Minibinder design against a Knr4/Smi1-like domain-containing protein

The target is a Knr4/Smi1-like domain-containing protein from Eubacteriales.

Target sequence: MEKIKELVCLCEQIASDYGDDASWFKQPASDEMISNWENKHNVFIPETYKEWLSFTNEAQIRNSLAHFYGPDKFVMNSGDLPEDLIVIADLIGDGEQLCFSKITRNFVWVDHGELEIIDDFGAVLSEIIRMLKPKSCLSPEMKELLMNMVKNNSQDKKRNNGNERNNR

Starting binder: SAYEIILKEVDIILEKMKNASFSELPELLEYIKKAKNFAYKIAKTKREIELQNIISDLIEIVETVIEELEAEQ

Folding the sequences together gives this model.
């Protein structure tokens, strides 16, 4: 619950900052929709994902960072994955997937054939939240180098009235 | 591709950073901020979002230089 609120607040802040809404959340799944799917397939959806479904039946987070599906769009029996895995999301925009196991009910993050087991959906949301937050990509050494370049060059241009030609 | 477009914008920003006078740094900062918003609108993949994060680093760098040089006054 608290991680859902944090995610939504972060998505709203990003939309406000950029004047664009690359994130959206559809209406909640009803308890009847969820239980009907579970009964039809004889599969139990993990409880932490049912908490998510009670908030939204389908969501997209910052274009391709994450797209979470409701039961009507789950992919069962994919030929590329172990038979117990049910695909519930597409992640990271380059073919990563989130699944749950119908046997263990753990989540499985699939990254180019590598499987990472995750106990609950809250941990998945924490990773998405971490990716949404601004993060530095330049090393401290590179930042210092660029800072010194800008500082030195801007003072040289000020001293020279900024019109010196160095294109040769 | 969106990657190549954003990368070209990073190259333009770096060239502007190399050549800007102190009086031009506020205008450069505004250019970089607009480039960040542009990159956000077209970035869809992880590598494209990482380029947007690099643009954010460049904003921080220019802001820090402006602040340090003003403090030296």
């Amino acid at each position: 619950m608290e991680k859902i609120k944090e995610l939504v607040c972060l998505c709203e802040q990003i939309a406000s900052d950029y004047g664009d809404d690359a994130s959206w959340f559809k209406q909640p799944a009803s308890d009847e929709m969820i239980s009907n799917w579970e009964n039809k397939h004889n599969v139990f959806i993990p409880e932490t994902y049912k908490e998510w479904l009670s908030f939204t039946n389908e969501a997209q987070i910052r274009n391709s960072l994450a797209h979470f599906y409701g039961p009507d769009k789950f992919v069962m029996n994919s030929g590329d994955l172990p038979e117990d895995l049910i695909v519930i999301a597409d992640l990271i925009g380059d073919g990563e997937q989130l699944c749950f196991s119908k046997i263990t009910r753990n989540f499985v993050w699939v990254d180019h054939g590598e499987l990472e087991i995750i106990d609950d959906f809250g941990a998945v949301l924490s990773e998405i939240i971490r990716m949404l937050k601004p993060k530095s990509c330049l090393s401290p050494e590179m930042k210092e180098l660029l800072m010194n370049m800008v500082k030195n060059n801007s003072q040289d241009k000020k001293r020279n009235n900024g019109n010196e030609r160095n294109n040769r | 591709s969106a990657y190549e477009i954003i990368l070209k914008e990073v190259d333009i920003i770096l060239e502007k950073m190399k050549n800007a006078s102190f009086s031009e740094l506020p205008e450069l900062l505004e250019y970089i901020k607009k480039a960040k918003n542009f990159a956000y609108k077209i970035a869809k993949t992880k590598r494209e979002i990482e380029l947007q994060n690099i643009i954010s680093d460049l904003i921080e760098i220019v802001e820090t230089v402006i602040e340090e040089l003003e403090a030296e006054q």

All structures and outcomes here were computed, and no affinity was measured.

Trial 1. Carrying Lys36Arg, the binder was predicted to bind more strongly than the starting design. Both side chains lay against target Tyr18, whose ring may suit arginine's flat guanidinium group better. Binder Lys41 also gained contacts with target Asp20 and Asn63, while binder Gln52 lost its hydrogen bond to Tyr18. This became the working design.

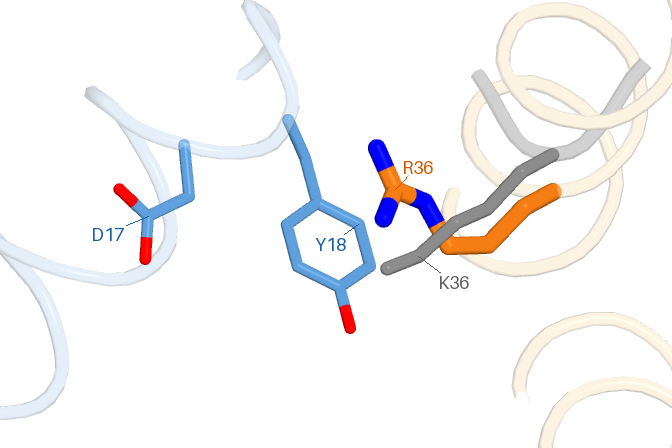
Lys36Arg beside target Asp17 and Tyr18, with the old side chain gray, the new one orange and target residues blue. Throughout, dashed lines are the polar contacts of just the one model drawn; the text counts only contacts that most of the models share.

Trial 2. After Asn53Glu, the modelled interface was about as stable as before. Like asparagine, glutamate rested against target Lys135 and Cys137, and its charge produced no salt bridge with that lysine. The mutation was set aside.

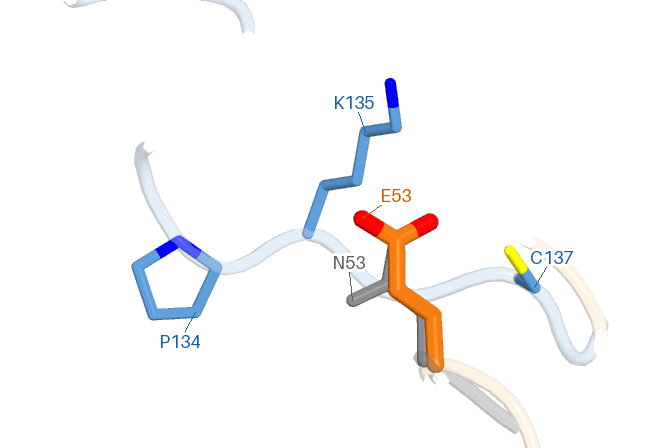
Asn53Glu with target Pro134, Lys135 and Cys137.

Trial 3. For Ala71Lys, predicted binding stayed level with the working design. Neither residue, near the end of the binder's third helix, kept steady contact with the target. Alanine stayed.

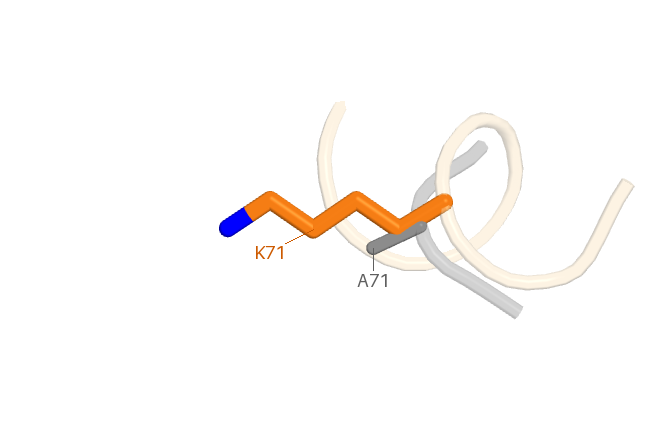
Ala71Lys, with no target residue close enough to draw.

Trial 4. After Met17Trp + Arg47Glu, predicted affinity was higher. Methionine in the first helix had touched only target Val150, whereas tryptophan also covered Leu146 and Met149 and hydrogen-bonded to the Leu146 backbone. Position 47 had no steady contact either way, and binder Glu60 lost its salt bridge to target Lys143. The broader hydrophobic contact was a tempting explanation, but neither mutation was tested alone. Both were kept.

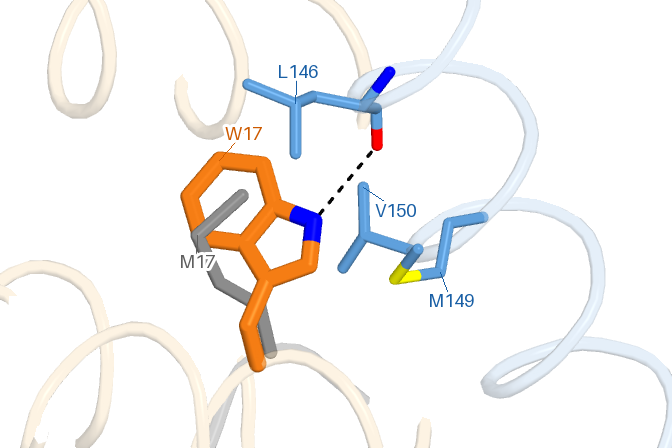
Met17Trp with target Leu146, Met149 and Val150.

Trial 5. With Glu60Gln, the binder's predicted hold loosened sharply. Glutamate had only grazed target Lys143; glutamine lay against target Ser136, and the binder shifted. Binder Trp17 lost its hydrogen bond and its contacts with target Met149 and Val150, and new contacts at target Ser154 and Lys157 evidently did not compensate. A negative charge near Lys143 may help position the binder even without a steady salt bridge. Glu60 stayed.

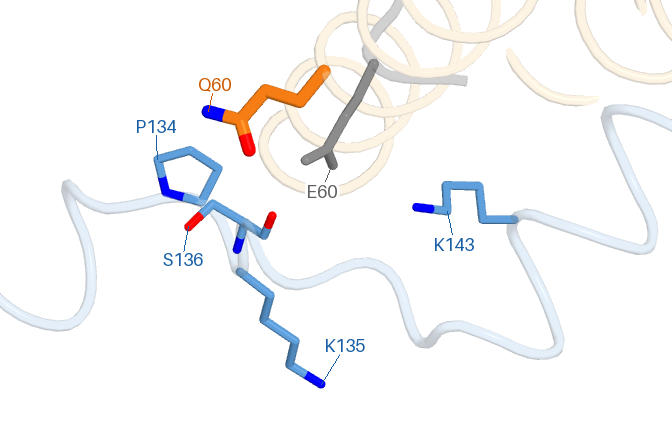
Glu60Gln with target Pro134, Lys135, Ser136 and Lys143.

Trial 6. Set against the working design, the Leu7Lys variant was far inferior in predicted binding. Neither residue made steady target contact, although the salt bridge from binder Asp57 to target Lys143 disappeared. Leucine may support the packing of the binder's own helices, which a charge could disturb, but the contacts did not establish a cause. Leu7 stayed.

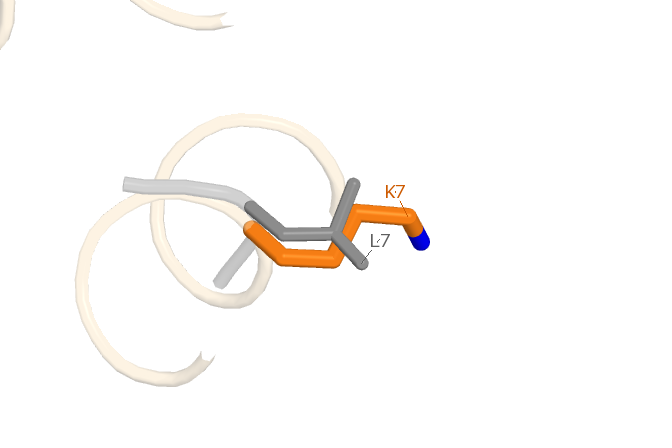
Leu7Lys, with no target residue in drawing range.

Trial 7. Carrying Tyr40Ile, the binder formed a much weaker predicted interaction. Tyrosine in the second helix had spanned target Ile14, Tyr18, Asp21 and Arg62, while isoleucine reached only Tyr18. Binder Lys44, Ile49 and Asp57 also lost interactions with target Ser64, Arg62 and Lys143, respectively. The short, branched side chain probably left this site underfilled, and it was rejected.

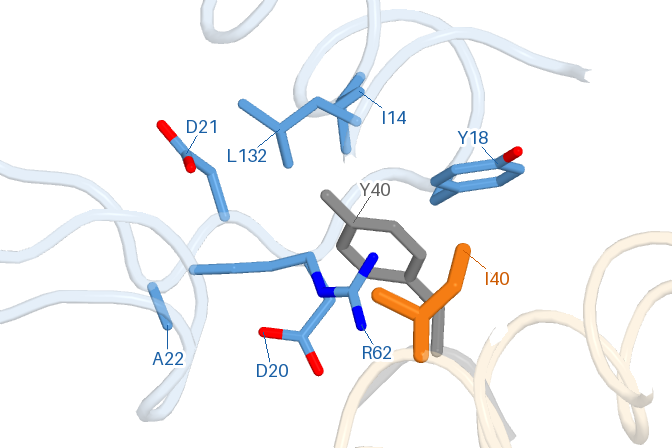
Tyr40Ile among target residues including Ile14, Tyr18, Asp21 and Arg62.

Trial 8. After Tyr40Leu, the modelled interface was far less stable. Leucine reached target Tyr18 and Arg62 but missed Ile14 and Asp21, and the neighboring contacts of binder Lys44 and Ile49 vanished again. Since leucine branches farther from the backbone than isoleucine, the shared problem was probably the loss of tyrosine's long, hydroxyl-tipped ring. Tyr40 stayed.

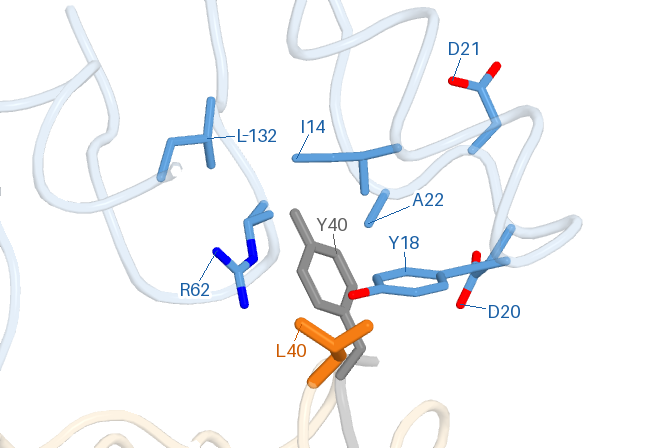
Tyr40Leu among target residues including Ile14, Tyr18, Asp21 and Arg62.

Trial 9. For Trp17Met + Phe22Ile + Gln52Phe, predicted binding deteriorated. Position 17 shrank back to touching only target Val150. Ile22 met target Ser154, Gln155 and Lys158, where phenylalanine had merely brushed Ser154. Phe52 leaned on target Tyr18 but could not make glutamine's hydrogen bond to Arg62. That lost bond may have mattered, though the blame could not be divided among the mutations. None was kept.

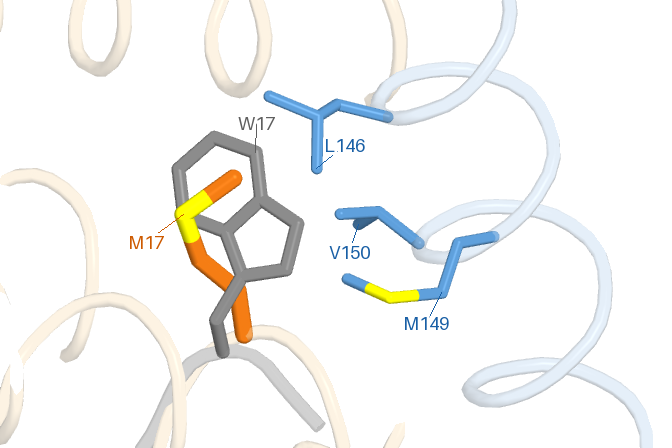
Trp17Met with target Leu146, Met149 and Val150.

Trial 10. After Asn53Trp, predicted affinity was lower. Tryptophan retained asparagine's contacts with target Lys135 and Cys137 and added Lys133 and Pro134, but binder Tyr40 and Lys41 lost touch with target Asp21 and Asp20. As glutamate had been tolerated here, the ring's bulk may have nudged the binder away from those contacts. Asn53 stayed.

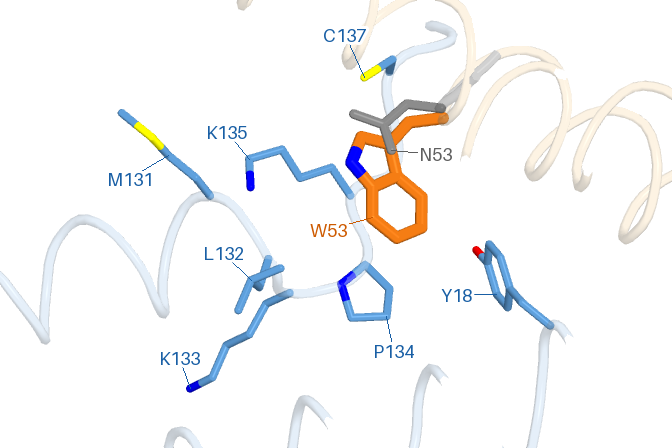
Asn53Trp near target Lys133, Pro134, Lys135 and Cys137.

Trial 11. With Gln73Met, the predicted hold was essentially unchanged. The terminal glutamine had only skimmed target Lys158, and methionine found no steady partner. The salt bridge from binder Asp57 to target Lys143 dropped out here too, so its loss alone was unlikely to explain trials 6 and 7. Gln73 stayed.

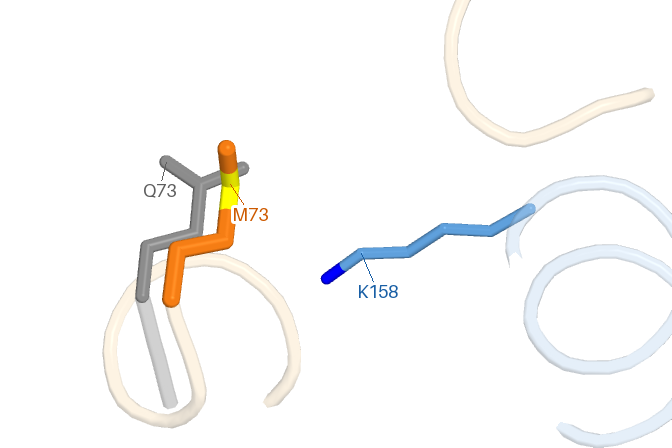
Gln73Met with target Lys158.

Trial 12. Compared with the working design, the Trp17Met + Asn53Glu + Ala71Lys variant was superior in predicted binding. Met17 gave up tryptophan's extra contacts and touched only target Val150, but binder Leu25 returned to Val150 and binder Glu60 regained its salt bridge to target Lys143. Glu53 touched target Cys137 but no longer Lys135, and Lys71 had no steady contact. These last two mutations had each been neutral in an earlier background, so no single change could be credited, but tryptophan was evidently dispensable. This became the working design, still carrying Arg36 and Glu47.

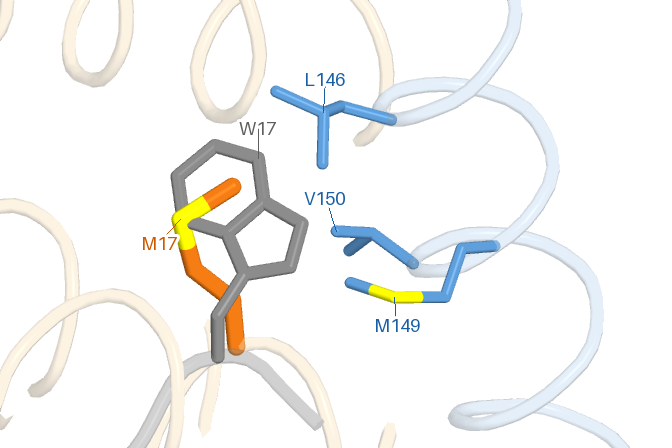
Trp17Met beside target Leu146, Met149 and Val150.

Trial 13. Carrying Ile49Gln, the binder was predicted to bind more weakly. Both residues lay against target Arg62, and binder Glu53 even gained a hydrogen bond to the backbone of target Lys135. The contacts did not explain the decline, though isoleucine may fit arginine's hydrocarbon stem better than a polar amide does. Ile49 stayed.

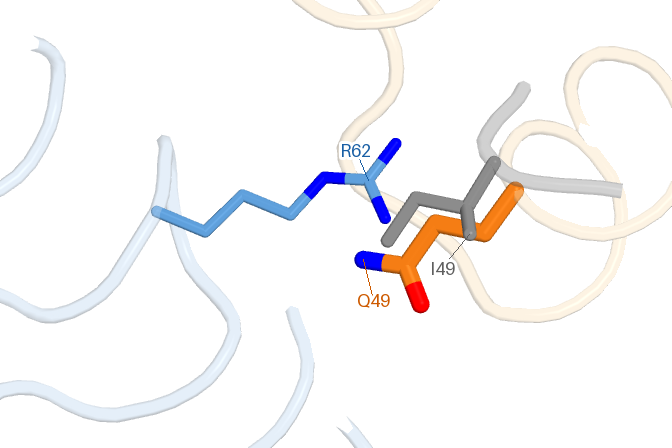
Ile49Gln with target Arg62.

Trial 14. After Asn19Tyr + Gln52Lys + Leu69Met, the modelled interface was much less stable. Tyr19 lost asparagine's faint contact with target Lys157, while Met69 added target Lys151 and Ser154 to leucine's contact with Gln155. Lys52 lost the hydrogen bond to target Arg62, and binder Ala43 and Lys44 lost backbone hydrogen bonds with target Asn63 and Ser64. Repulsion between Lys52 and Arg62 was a plausible but unisolated cause. The set was discarded.

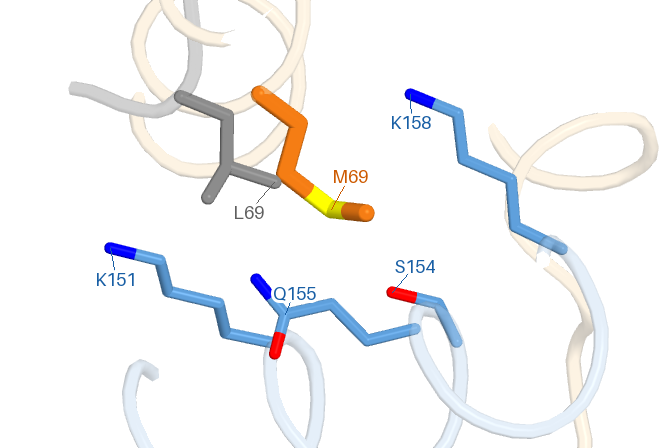
Leu69Met with target Lys151, Ser154, Gln155 and Lys158.

Trial 15. For Glu72Arg, predicted binding held about steady. Glutamate had made only glancing contact with target Gln155 and arginine made no lasting contact, so the charge reversal probably fell outside the important surface. Glu72 stayed.

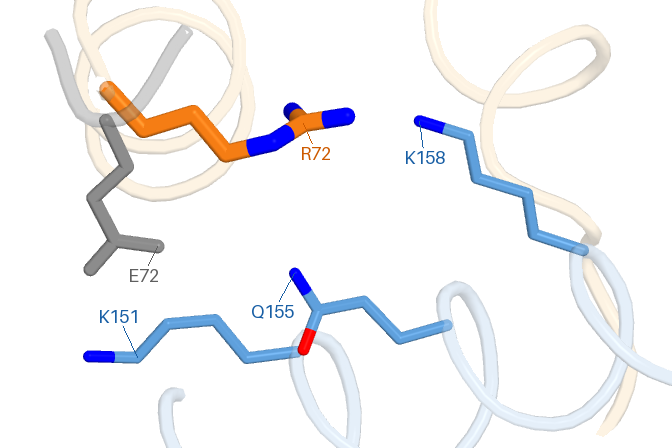
Glu72Arg near target Lys151, Gln155 and Lys158.

Trial 16. After Glu24Lys, predicted affinity was about the same. Neither side chain on the second helix engaged the target steadily, which fitted the indifference to charge. The mutation was not kept.

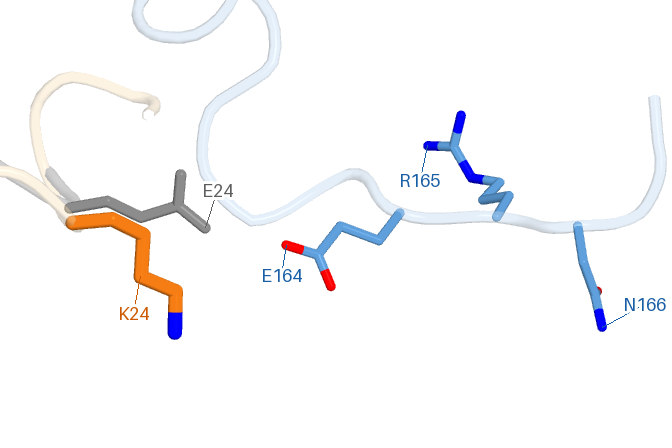
Glu24Lys near target Glu164, Arg165 and Asn166.

The best design came from trial 12 and differed from the start by Lys36Arg + Arg47Glu + Asn53Glu + Ala71Lys. Its interface was modelled with confidence, and its predicted binding was far better than the starting binder's.

Final binder: SAYEIILKEVDIILEKMKNASFSELPELLEYIKKARNFAYKIAKTKEEIELQEIISDLIEIVETVIEELEKEQ

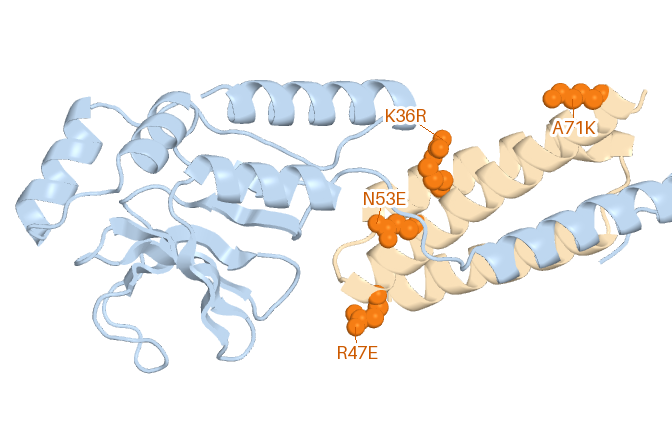
The final complex, with the target pale blue, the binder pale orange and the side chains that differ from the start as orange spheres.

Around target Tyr18 and Arg62, the predictions favored arginine over lysine at binder position 36, tyrosine's large ring at 40 and hydrophobic isoleucine at 49. They were also consistent with keeping hydrogen-bonding Gln52, though it was only replaced alongside other mutations.

Near target Lys143, they favored an acid at binder position 60. In the final model, binder Asp57 also paired with that lysine and hydrogen-bonded to the target's Ser136 to Leu138 loop. Along the target helix bearing Leu146, Met147 and Val150, binder Met17, Leu25, Ile61 and Val65 supplied hydrophobic packing, and binder Glu68 paired with target Lys151. Of these packing and pairing residues, only Met17 and Glu60 were varied.

The predictions argued against smaller aliphatic residues at binder position 40, glutamine at 49 or 60, tryptophan at 53 and lysine in place of Leu7. Single changes at binder positions 24 and 71 to 73 made little difference. Overall, they favored preserving the contacts around target Tyr18, Arg62 and Lys143 over simply enlarging a side chain to touch more of the target.